The starting design was a 63-residue minibinder with three helices, directed against a staphylococcal transcriptional regulator of the SarA/Rot family.

Target: MNHTEKKIISELKKRHNLKLNDILFLHHLKTTDSRRISLHKVKQSIDFSLMEIHKSLTALTENGIIGKERSTEDERKVFITITDEQEEKMTEVLENFKILIKDTIQS

Starting design: SLAKFTPEEKKKLDAEIERLRKSAAEIRKRRAENGEEDDDDVVEAARALNGYGIEQLRKILND

The binder's opening loop and helix 1 lay along target K98, K102 and I105 and reached target E5. Helix 2 met target I9, L20 and N21 and formed salt bridges with nearby lysines, while helix 3 rested on target I46–F48, H27 and F97. All structures and outcomes below are computed predictions, and real binding may differ.

## Variant 1: L2→N and L20→N

Binder L2 grazed target E95, and binder L20 packed against target E5. With both replaced by asparagine, predicted binding was much weaker. No reliable pose emerged, perhaps because the shorter, polar side chain lost the packing at position 20, although either substitution could have been responsible.

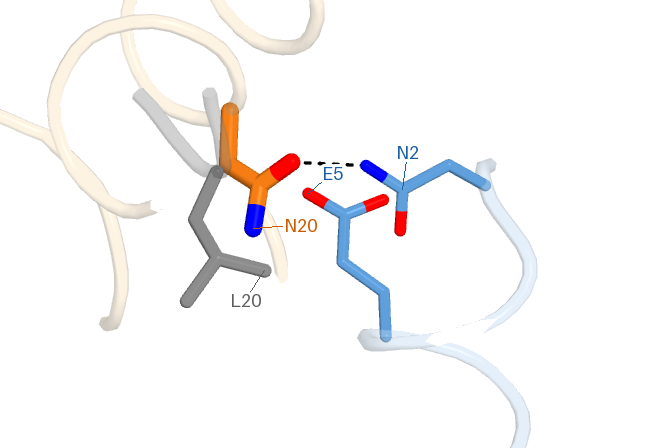
L20→N near target N2 and E5, with the old side chain gray, the new one orange and target residues blue. Each close-up shows one of several predicted models, with close polar atoms joined by dashes; the text counts only contacts that most of the models share.

## Variant 2: S23→Y and V42→Q

In the starting design, S23 hydrogen-bonded to target E5, and V42 brushed target M1. The modelled interface improved, making this the best design so far. Y23 packed against target E5, while Q42 only skimmed target K6. The ring may have added useful surface, but neither substitution was tested alone.

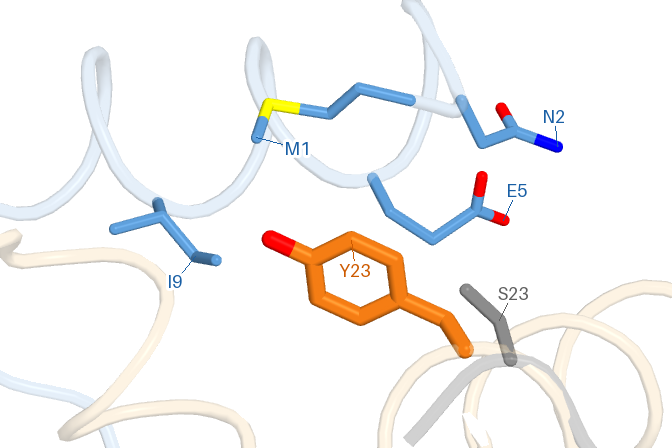
S23→Y with target M1, N2, E5 and I9.

## Variant 3: Q56→R

Q56, in helix 3, lightly touched target L24 and H27. Arginine was predicted to impair binding and was not kept. It packed against target L24, H27 and H28 and hydrogen-bonded to both histidines and T31, while binder L61 lost contact with target F97. The added contacts did not explain the result.

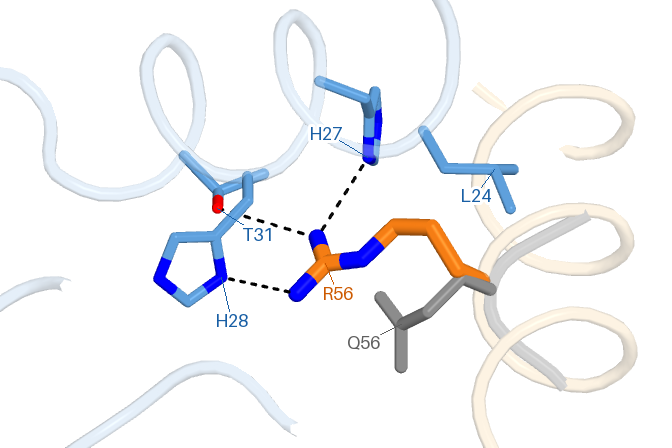
Q56→R with target L24, H27, H28 and T31.

## Variant 4: A48→H

A48, in helix 2, sat against target L20 and N21. Histidine made the design far less likely to bind, by the model, and was discarded. The binder had no dependable pose, suggesting that a rigid ring did not fit where the methyl group had been.

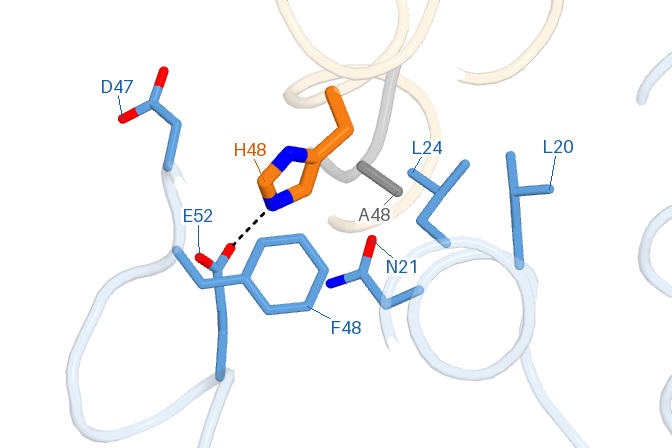
A48→H with target L20, N21, L24 and F48.

## Variant 5: E16→L

E16, in helix 1, packed against target I105 but lay close to the like charge of target E5. Leucine was predicted to improve binding, and this became the best design so far. L16 contacted target I8, I101 and I105, and binder R19 gained a hydrogen bond to target T4. The substitution probably both relieved repulsion and covered a hydrophobic patch.

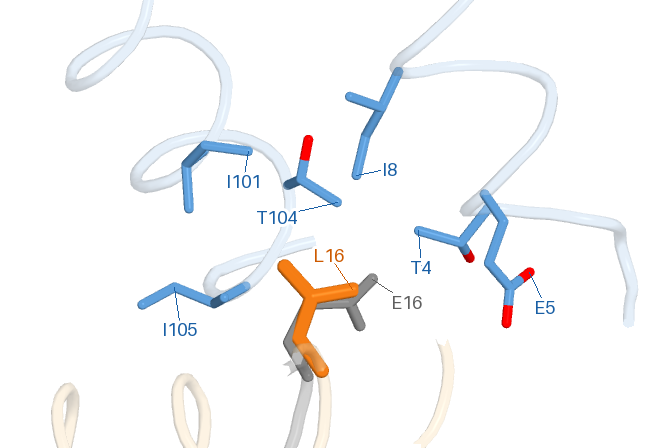
E16→L with target E5, I8, I101 and I105.

## Variant 6: L16→M and R19→N

L16 covered that isoleucine patch, while R19 bonded to target T4 and formed a salt bridge with target E5. The modelled interface deteriorated sharply, so both residues stayed as they were. M16 retained the patch, but N19 only grazed target N2 and E5, and binder Y23 lost packing. Losing the arginine's polar contacts may have contributed, though methionine's effect was not isolated.

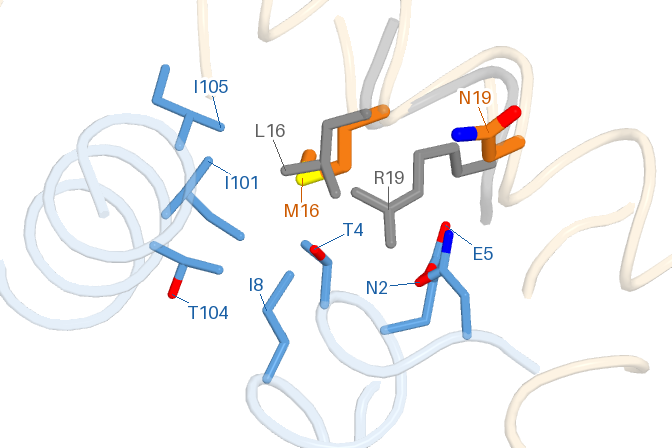
L16→M and R19→N with target T4, E5, I8 and I105.

## Variant 7: Q56→R

This substitution was repeated with L16 present, Q56 still just touching target L24 and H27. Predicted binding was again weaker, and glutamine was retained. R56 packed against target L24, H27 and H28 and hydrogen-bonded to the histidines. Burying a charge there may have cost more than those contacts returned.

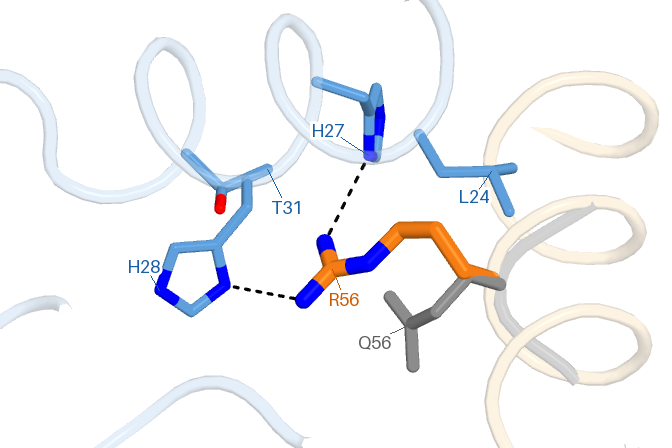
Q56→R with target L24, H27, H28 and T31.

## Variant 8: A48→V and L57→Q

A48 packed against target L20 and N21, and L57, in helix 3, against target F97. The pair was predicted to be very harmful and was dropped. No credible pose was found. Branched valine may have crowded its site, or polar glutamine may have been a poor partner for the aromatic ring.

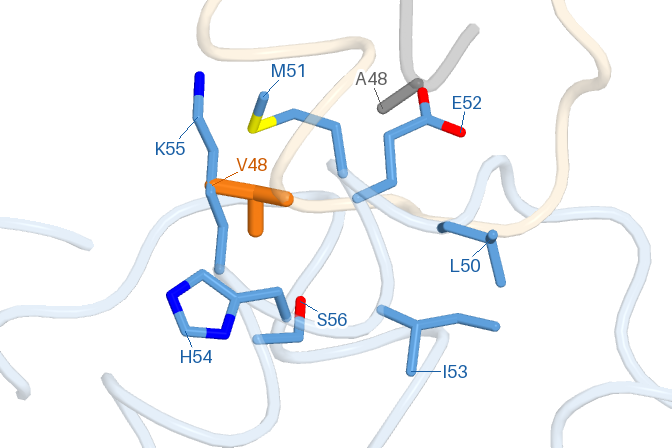
A48→V, overlaid on the earlier design's pose, with target L50–S56.

## Variant 9: Y23→S and D38→Y

By this stage Y23 lay against target M1, E5, K6 and I9, while D38, in a loop, had no consistent target contact. The variant was more likely to bind, by the model, and became the best design so far. S23 recovered its hydrogen bond to target E5, binder I27 regained target M1, and binder E44 gained a salt bridge with target K19. Y38 made no lasting contact. Credit could not be divided, but tyrosine at position 23 was evidently dispensable.

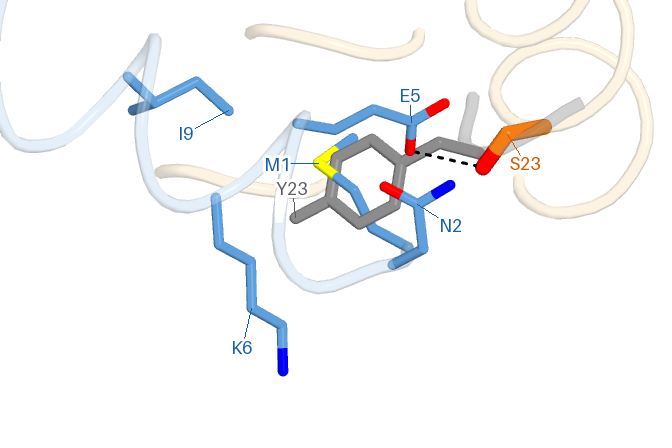
Y23→S with target M1, E5, K6 and I9.

## Variant 10: S1→I and Q42→D

S1 barely reached target E95, and Q42 brushed target M1 and K6. Predicted binding was essentially unchanged, and neither substitution was adopted. I1 remained peripheral, while binder D42 and D39 formed salt bridges with target K6. Such pairs may add little where water competes for the charges.

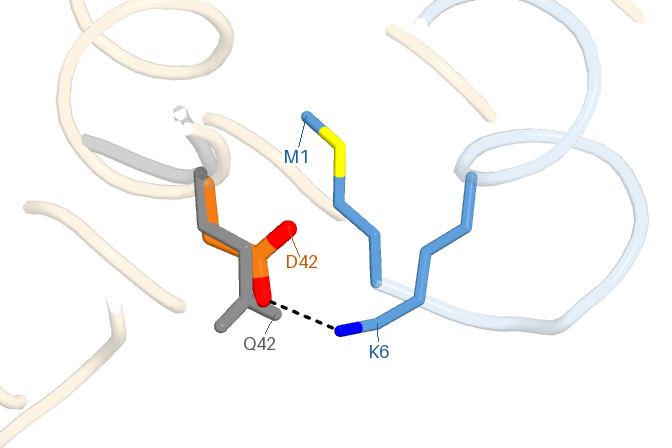
Q42→D with target M1 and K6.

## Variant 11: A48→R and L61→I

A48 rested on target L20 and N21, and L61 on target F97, K98 and I101. The modelled interface deteriorated, and the variant was set aside. R48 left target L20, packed against target N21, L24 and F48, and bonded to target E52 and the D47 backbone. Its flexibility may have preserved a pose where histidine could not. I61 lost target F97 and only skimmed K98 and I101, a plausible cost.

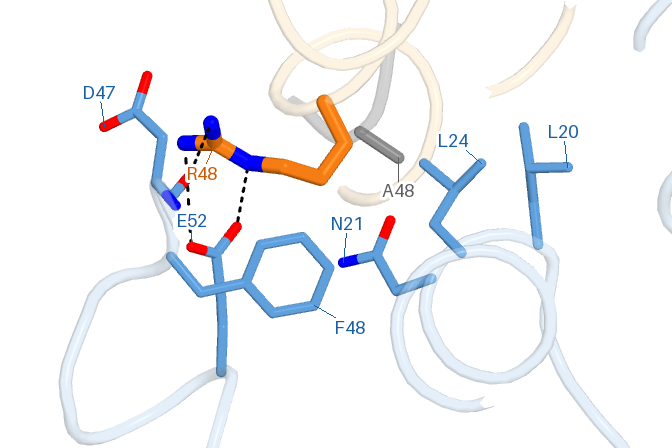
A48→R with target N21, L24, D47, F48 and E52.

## Variant 12: L16→D and L61→E

L16 packed against target I8 and I105, and L61 against target F97, K98 and I101. The acidic pair was predicted to impair binding severely and was rejected. The binder could not be placed reliably, probably because charged groups now faced largely hydrophobic surfaces.

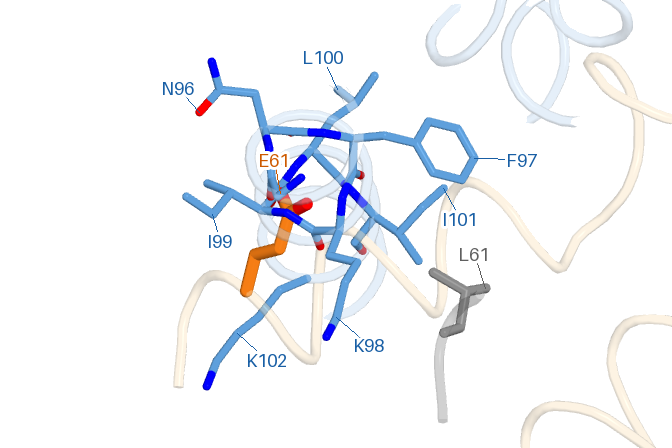
L61→E, overlaid on the earlier design's pose, with target E95–K102.

## Variant 13: A46→H

A46, in helix 2, made only glancing contact with target M1. Predicted binding was far weaker with histidine, so alanine stayed. H46 packed against target M1, and the contacts offered no explanation for the decline.

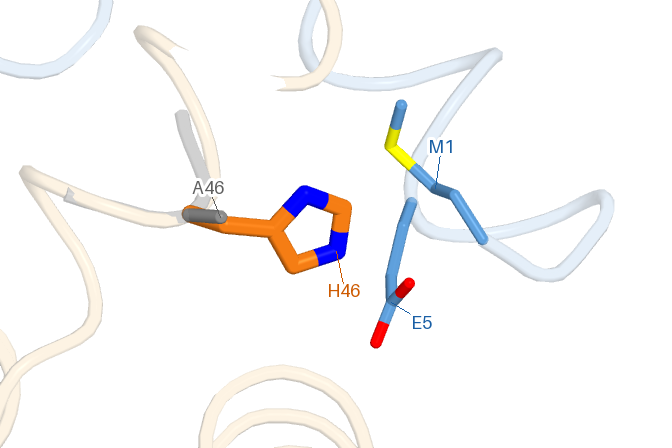
A46→H with target M1 and E5.

## Variant 14: Y52→W and L61→F

Y52 lay on target I46, D47 and F48, and L61 on target F97, K98 and I101. Together the substitutions were predicted to be harmless but no better, and they were not carried forward. W52 kept its partners and added target H28 and a hydrogen bond to the target S45 backbone. F61 matched leucine's contacts, while binder A48 shifted from target L20 to F48. Both sites apparently accommodated these aromatic groups.

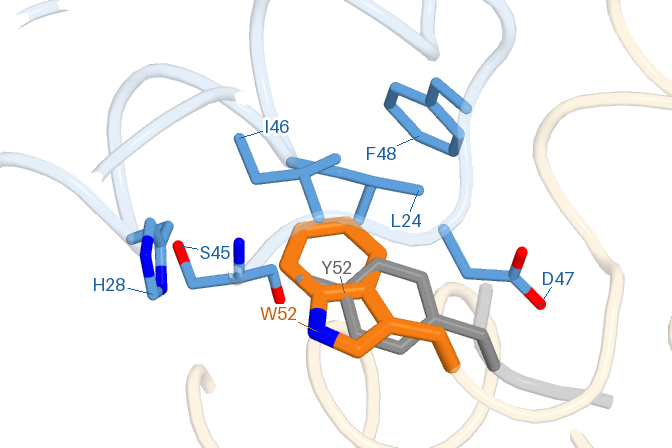
Y52→W with target H28 and S45–F48.

## Variant 15: I60→F and L61→W

I60 packed against target H27 and F97, beside L61 on target F97, K98 and I101. This variant was much less likely to bind, by the model, and was not retained. F60 added target L94 and K98, but W61 lost target K98, and binder F5 and L16 both lost target I105. Adjacent bulky rings may have displaced the binder from that patch.

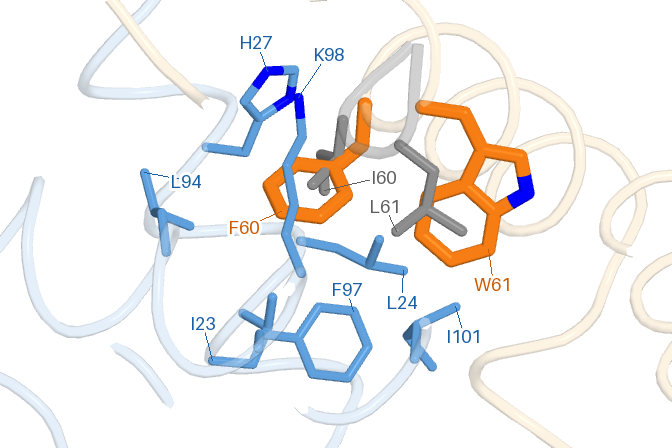
I60→F and L61→W with target H27, L94, F97, K98 and I101.

## Variant 16: S1→L

The terminal S1 only grazed target E95. The modelled interface held steady with leucine, which was not adopted. L1 made the same marginal contact, suggesting that this position contributed little.

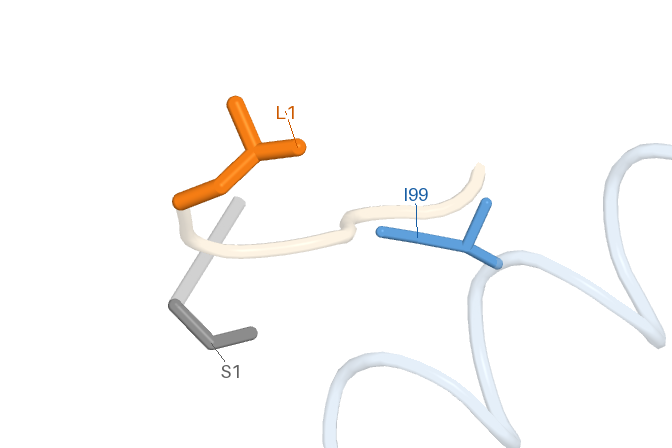
S1→L near target I99, with the old binder overlaid on the new pose.

## Final design and target preferences

Variant 9 was the best overall, differing from the start by E16→L, D38→Y and V42→Q. Its predicted binding was much stronger than the starting design's, and its interface was modelled with confidence.

Final design: SLAKFTPEEKKKLDALIERLRKSAAEIRKRRAENGEEYDDDQVEAARALNGYGIEQLRKILND

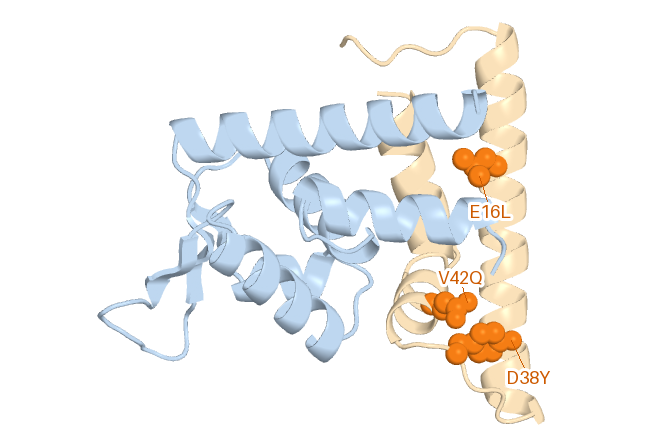
The final complex, with the target pale blue, the binder pale orange and side chains that differ from the start as orange spheres.

The predictions favored hydrophobic side chains on the target's hydrophobic patches. Leucine at binder position 16, against target I8 and I105, was the only improvement isolated by a single substitution. Binder L57, I60 and L61 covered the area around target F97, and an aromatic residue at binder position 52 suited target I46–F48. Alanine was preferred at binder position 48, against target L20 and N21, and at position 46.

Polar contacts completed the modelled interface, pairing binder E9 with target K102 and Q106, binder S23 with target E5, binder D41 with target K13, and binder E44 with target K19 and K55. Apart from position 23, these were not varied.

The predictions argued against histidine at binder position 46 or 48 and arginine at 56. From paired substitutions, they also disfavored acids at 16 and 61, large rings at both 60 and 61, and short polar replacements for binder R19, L20 or L57. Additional contacts alone were not a reliable sign of stronger predicted binding.